Interviewer: The target is an insect acylphosphatase: MPKECSNAKLVVLEKESPTHSDEQSENTATMASREIIHVEFEVYGKVQGVFFRKNTVDQASKLKLKGWCMNTPSGTVKGAMEGDAASIREMKHWLANVGSKMSRIDKAEFRNEKSISTFTFPNFSVRH

The starting nanobody is: EVQLVESGGGLVQAGGSLRLSCVASGIIISSNLMAWYRQPPGNERDWVATIFRGRIYYADSVKGRFTVSRDNAKNTLYLQMNSLEPEDTATYYCWDFDNAIWGQGTLVTVSS

Here is the predicted structure of the unmutated complex.
Amino acid sequence: MPKECSNAKLVVLEKESPTHSDEQSENTATMASREIIHVEFEVYGKVQGVFFRKNTVDQASKLKLKGWCMNTPSGTVKGAMEGDAASIREMKHWLANVGSKMSRIDKAEFRNEKSISTFTFPNFSVRH
Amino acid sequence: EVQLVESGGGLVQAGGSLRLSCVASGIIISSNLMAWYRQPPGNERDWVATIFRGRIYYADSVKGRFTVSRDNAKNTLYLQMNSLEPEDTATYYCWDFDNAIWGQGTLVTVSS
């Protein structure tokens, strides 16, 4: 039975500069044991047919993230990723601003962000 | 108490070079996700480059011309800008993702 995950807020990162609504710095890393962050994403723009999924897999693997990505019928790339908080923050930036060489990223959405105790995926791969 | 202060901007002719500095006080930035952004006159802020640990990312418009570096002993982030073009005219800002703080900005004007 999958766990309830509806309390995560939608976070939209545009290709533009970050806003003052980013208030992630209140946590104290010294009090918490290492945790795995799970988050789901969808990337909008010219992101299909430009090796975006391949580059997403390569980048996620470099950052030691696990999960998956796939093309959608509406022309976006969606997926899920899991890993430490610093790697997740870096990957969010990459998905929102960098992408593959030939891509144009209009925005990236992030949903259902939560802490989990164990990885759900063995690696990061393209899902079909 | 915590602040980022950019400096090194100025007027330069096309083809020239400038080095910008972003000095942090009240925080240590050596392990933070840090970025340079720029705001051209009358436009929104555009991402320029990001550094995290040993990884550096550049916007396509500056790749090959701009270089980010960091001096941990001076708690300072640098942006070396070479082969400047009039389109690089903007106020340049330093951003710390970990602390969600902007610097005040430094103006770069590139004349043709």

How does it sit on the target?

Designer: The structures and binding outcomes here are all computed predictions, not measurements. Numbering is sequential along each chain, with no antibody scheme.

The binder leans on a helical patch. In CDR2, Thr50 hydrogen-bonds to target His93, while Phe52, Arg55 and Tyr57 gather around target Glu90. Leu33 in CDR1 and Asp98 in CDR3 meet target Arg89. From the framework, Trp47 rests against target His93 and Asn97, and Tyr37 and Trp102 reach target Pro18.

Interviewer: What does T50P/F52Y/F97I do?

Designer: Predicted affinity decreases sharply, and no reliable pose emerges. Proline lacks the hydroxyl that Thr50 offers target His93 and may distort the backbone. But Phe52 and CDR3's lightly engaged Phe97 change too, so the cause is unresolved.

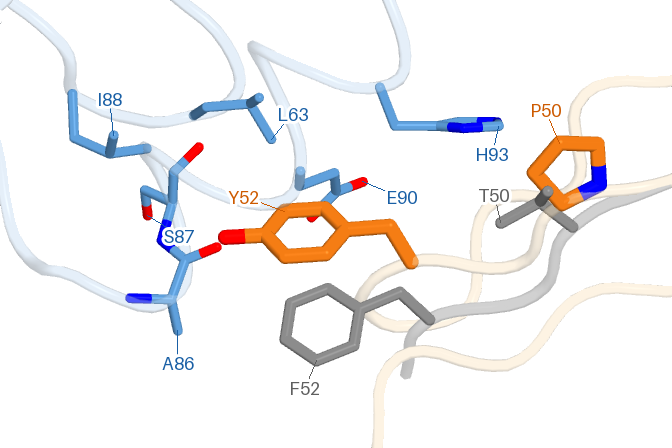
F52Y and T50P overlaid on the earlier pose, with old side chains gray, new ones orange, and target residues, including Glu90 and His93, blue. Here and below, any dashes link polar atoms that lie close in one sampled model; the description keeps to bonds found in a majority of the models.

Interviewer: And R55Y/Y57F/D98W?

Designer: The modelled interaction gets much weaker, with no dependable placement. Binder Arg55 and Asp98 form salt bridges with target Glu90 and Arg89 respectively, and Tyr57 hydrogen-bonds to target Gln59 and Glu90. Removing both charges and the hydroxyl probably dismantles that network.

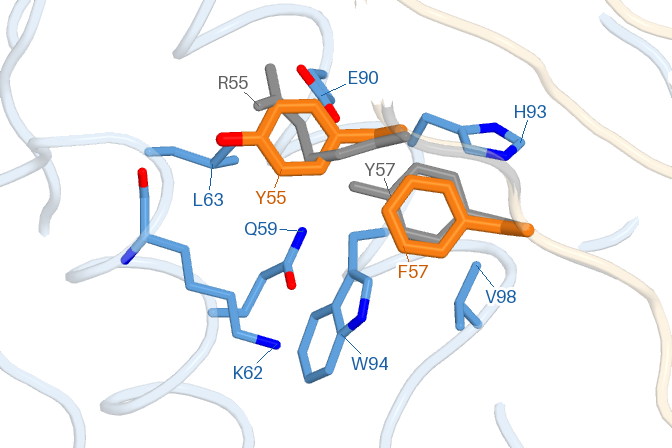
Y57F and R55Y overlaid on the earlier pose, near target Gln59, Leu63 and Glu90.

Interviewer: What about F52Y alone?

Designer: It is expected to be a far weaker binder. Phe52 lies against target Glu90, and in this background one added hydroxyl leaves the pose uncertain. The contacts don't show why.

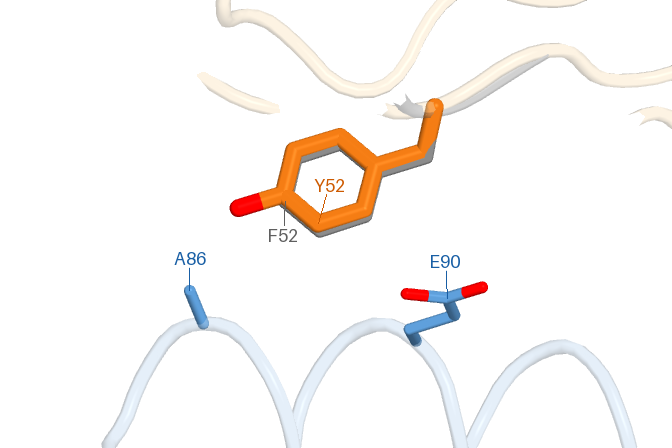
F52Y on the earlier pose, beside target Ala86 and Glu90.

Interviewer: How does F52M/R55K fare?

Designer: Predicted affinity decreases greatly, and the binder has no clear position. Methionine replaces the ring against target Glu90 with a flexible chain. Lysine keeps the charge but may not reproduce arginine's salt bridge to that glutamate. Either could matter.

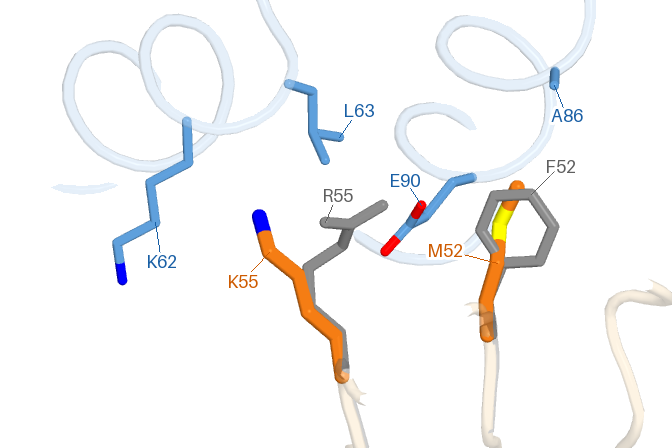
R55K and F52M on the earlier pose, with target Leu63 and Glu90.

Interviewer: And F52I?

Designer: The modelled interaction gets far weaker, with no settled pose. Isoleucine is hydrophobic but branches close to the backbone, suggesting that the packing against target Glu90 depends on shape as well as oiliness.

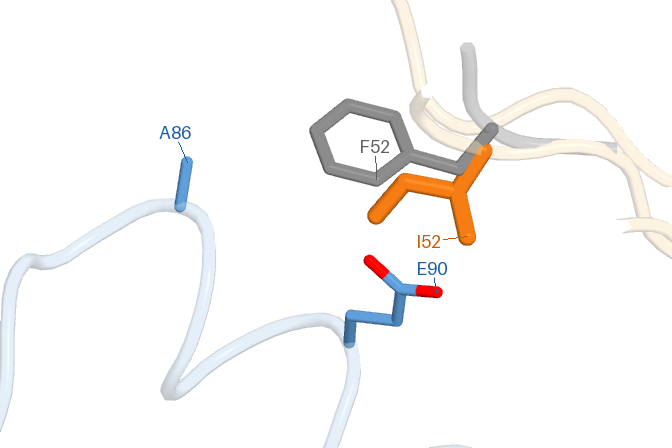
F52I superimposed on the earlier pose, next to target Ala86 and Glu90.

Interviewer: What happens with R55Y/D98Y?

Designer: This variant is expected to be a much weaker binder and cannot be placed reliably. Neutral tyrosines cannot form the salt bridges to target Glu90 and Arg89, so at least one of those pairs probably matters, though the added rings could also interfere.

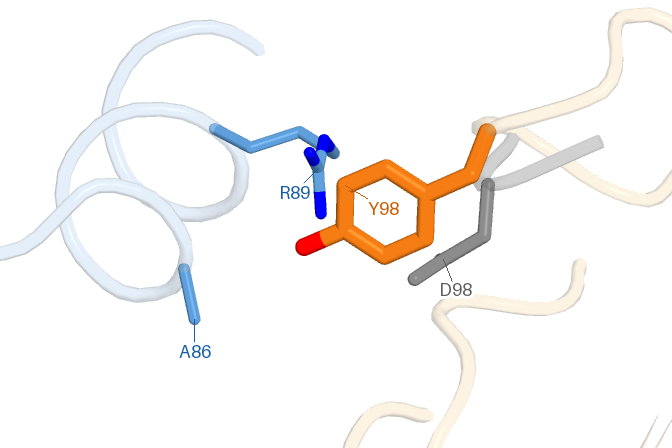
D98Y on the earlier pose, near target Ala86 and Arg89.

Interviewer: And L33S/F52W/F97Y?

Designer: Predicted affinity decreases steeply, leaving no trustworthy pose. Serine offers less surface than Leu33 to target Arg89, tryptophan needs more room beside target Glu90, and binder position 97 gains a hydroxyl. Their effects can't be separated.

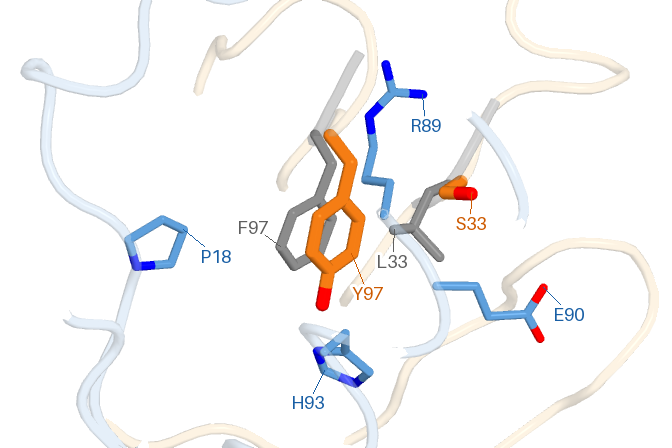
F97Y and L33S overlaid on the earlier pose, with target Pro18, Arg89 and His93.

Interviewer: What does W95N do in CDR3?

Designer: The modelled interaction gets stronger, making this the best design so far. Trp95 only grazes target Pro18, and asparagine makes no lasting contact. The binder shifts, however, and its Leu33 now rests against target His93. Removing the bulky ring may let the surfaces settle together. W95N is carried forward.

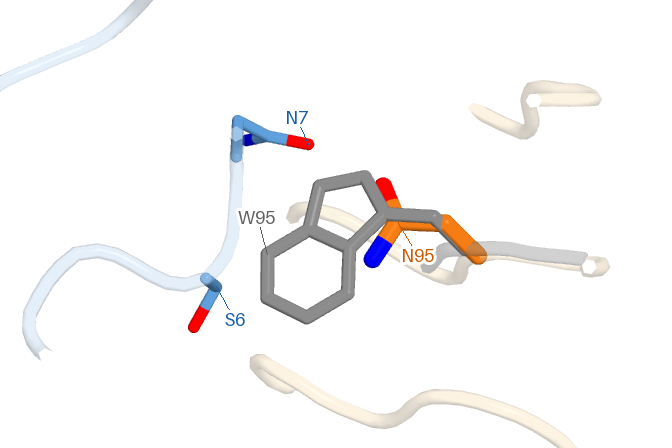
W95N near target Ser6 and Asn7, with the old binder laid onto the new pose.

Interviewer: From there, what about Y57R?

Designer: Predicted affinity decreases sharply, and the pose becomes uncertain. Tyr57 hydrogen-bonds to target Gln59 and Glu90 while lying against target Trp94 and Val98. Arginine could in principle pair with the glutamate, but apparently cannot replace that combination of ring and hydroxyl.

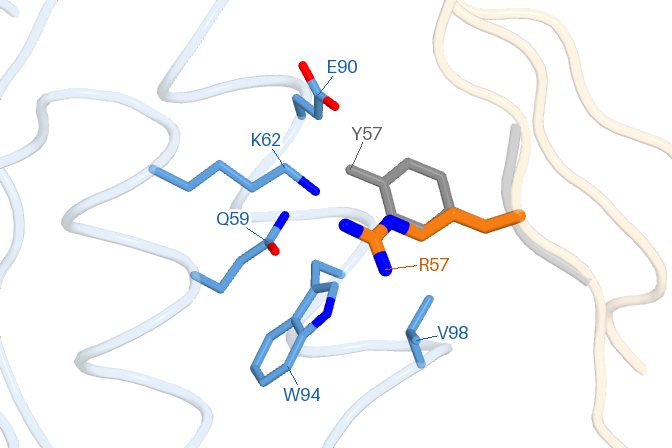
Y57R on the earlier pose, among target Gln59, Glu90, Trp94 and Val98.

Interviewer: And L33R/T50N/Y57N?

Designer: A far weaker binder is expected, with no convincing placement. Binder Leu33 and Thr50 both touch target His93, and both change as Tyr57 loses its ring. The new arginine might also be repelled by target Arg89, but no single cause is isolated.

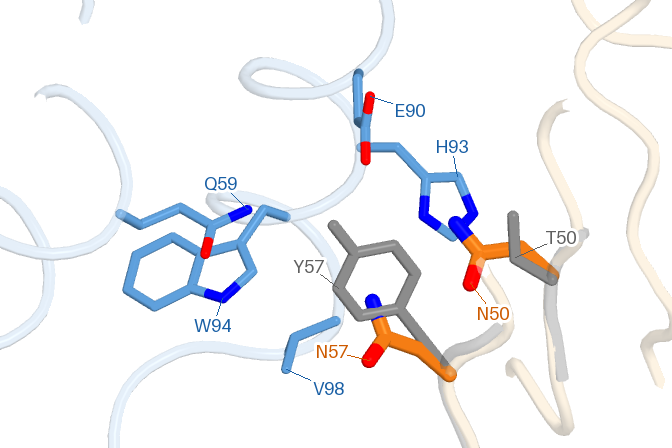
Y57N and T50N on the earlier pose, near target Gln59, Glu90 and His93.

Interviewer: How about L33I/A35L in CDR1?

Designer: The modelled interaction gets much weaker and loses its defined pose. Isoleucine reshapes the side chain against target His93, while leucine adds bulk where Ala35 has no stable target contact. Either might disturb the fit or the nanobody's own packing.

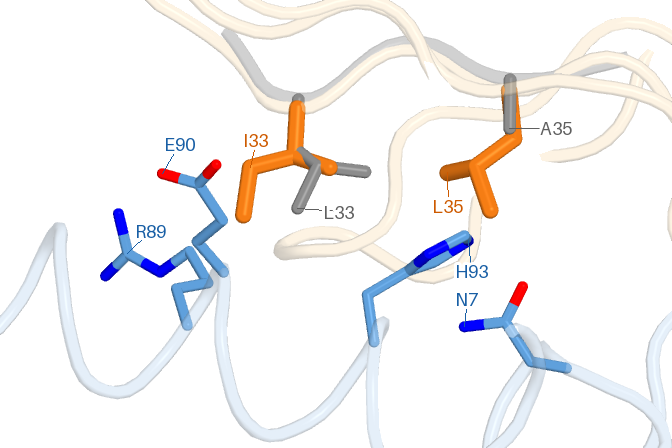
L33I and A35L overlaid on the earlier pose, with target Asn7, Arg89 and His93.

Interviewer: What comes of N32S/A100N?

Designer: Predicted affinity increases, and both substitutions join the best design so far. In CDR3, Ala100 has no regular partner, whereas Asn100 touches and hydrogen-bonds to Ser6 in a target loop. That plausibly helps. Position 32 in CDR1 makes no persistent contact either way, though it could contribute indirectly.

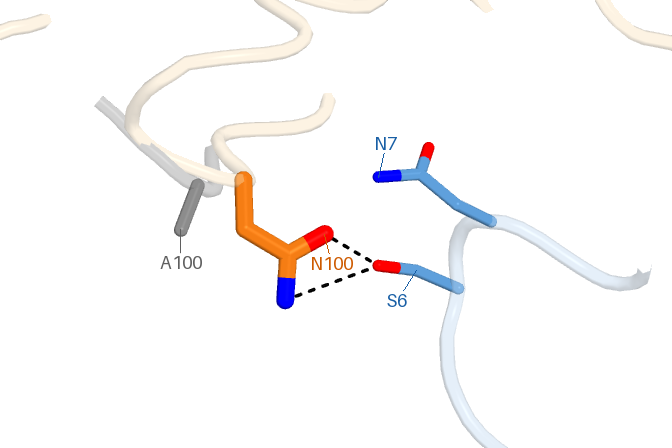
A100N beside target Ser6 and Asn7.

Interviewer: And L33G/T50S/F52T?

Designer: It is expected to be a much weaker binder. Ser50 keeps the hydrogen bond to target His93, and Thr52 adds one to target Glu90, but Gly33 loses leucine's contact with His93. The pose shifts, costing binder Tyr37 a hydrogen bond to target Asn7, Trp47 its packing against His93, and Tyr57 its packing against Glu90. An extra hydrogen bond seems unable to offset those losses.

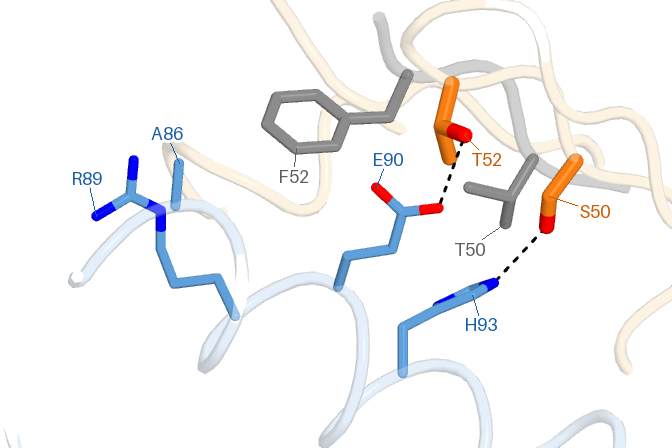
F52T and T50S with target Ala86, Arg89, Glu90 and His93.

Interviewer: What about I29V/F52Y/N99S?

Designer: The modelled interaction gets stronger, and all three are kept. Tyr52 retains phenylalanine's contacts with target Ala86 and Glu90, adding packing and a hydrogen bond to target Arg89. Binder Arg53 gains a salt bridge to Glu90, and binder Leu33 and Phe97 now press against Arg89, although Phe97 leaves target Asn7. Positions 29 and 99 have no consistent target contact before or after.

F52Y alone greatly lowers predicted affinity in the starting design, so context matters. The earlier pose shift may accommodate the hydroxyl, or the other substitutions may make the difference.

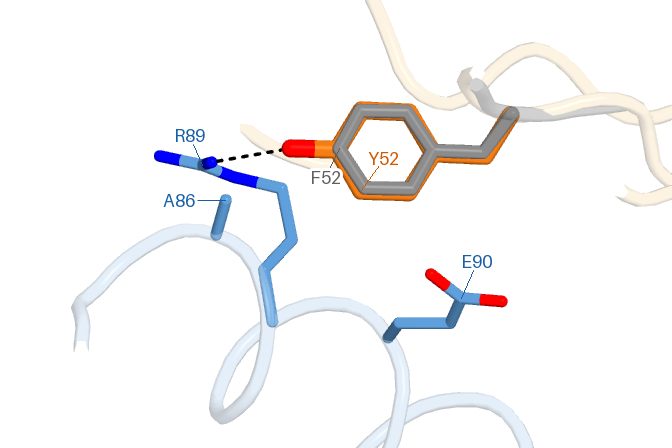
F52Y alongside target Ala86, Arg89 and Glu90.

Interviewer: How does N95H fare?

Designer: Predicted affinity decreases greatly, with no reliable pose. Asn95 only brushes target Asn7, so lost contact explains little. Since asparagine also outperforms tryptophan here, a ring may crowd this position.

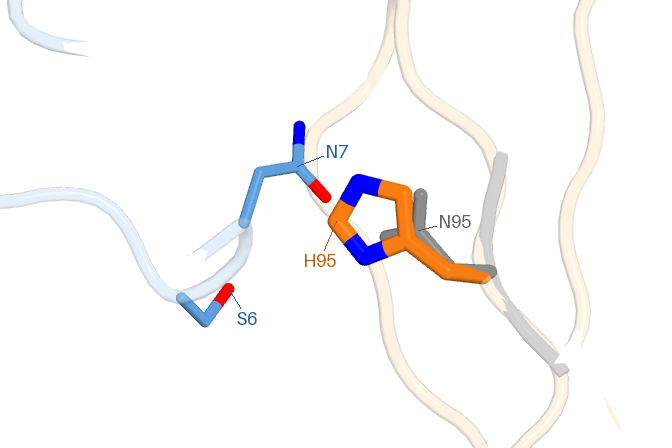
N95H on the earlier pose, near target Ser6 and Asn7.

Interviewer: And R55N/Y57K/D98W?

Designer: The modelled interaction gets far weaker, and placement is uncertain. Positions 55 and 98 lose the charges that pair with target Glu90 and Arg89, and position 57 loses its ring against target Trp94 and Val98. Any of these could contribute.

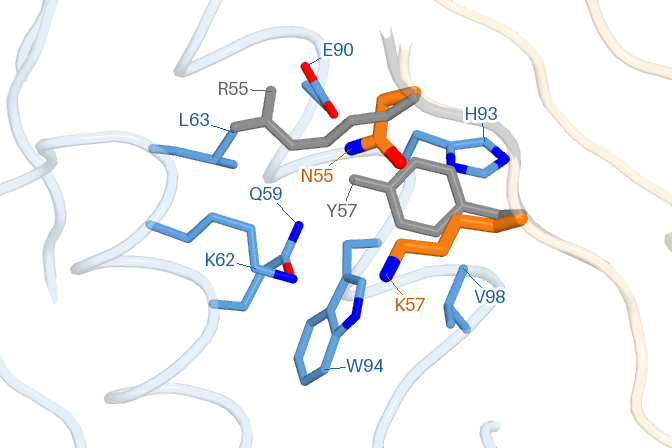
Y57K and R55N overlaid on the earlier pose, with target Lys62, Glu90 and Trp94.

Interviewer: Which design is best overall?

Designer: The one carrying I29V/N32S/F52Y/W95N/N99S/A100N. It has a confidently modelled interface and is expected to be a far stronger binder than the start. Its sequence is: EVQLVESGGGLVQAGGSLRLSCVASGIIVSSSLMAWYRQPPGNERDWVATIYRGRIYYADSVKGRFTVSRDNAKNTLYLQMNSLEPEDTATYYCNDFDSNIWGQGTLVTVSS

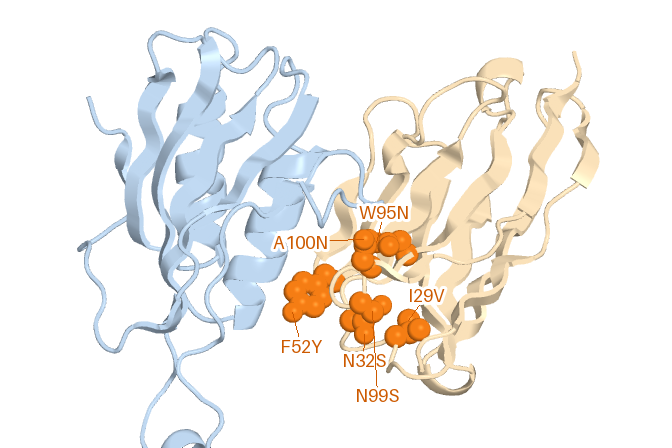
The whole final complex, with the target pale blue, the binder pale orange and side chains that differ from the start as orange spheres.

Interviewer: What does this target want from a binder?

Designer: The predictions favor surrounding its helical Arg89, Glu90 and His93 with complementary charges and close packing. That means binder Arg53 and Arg55 opposite Glu90, Asp98 opposite Arg89, and Leu33, Trp47, Thr50 and Phe97 around His93. Binder Tyr57 supplies both a ring for target Trp94 and Val98 and hydrogen bonds to target Gln59 and Glu90. Several of these preferences rest on contacts or grouped substitutions alone.

At binder position 52, the predictions favor phenylalanine or, in a suitable background, tyrosine. At 95 they favor asparagine over tryptophan or histidine. A polar residue at 100 may help, though its bond to target Ser6 is not among the final design's main contacts. They disfavor trading the salt bridges for aromatics, replacing Tyr57, or shrinking several central side chains at once.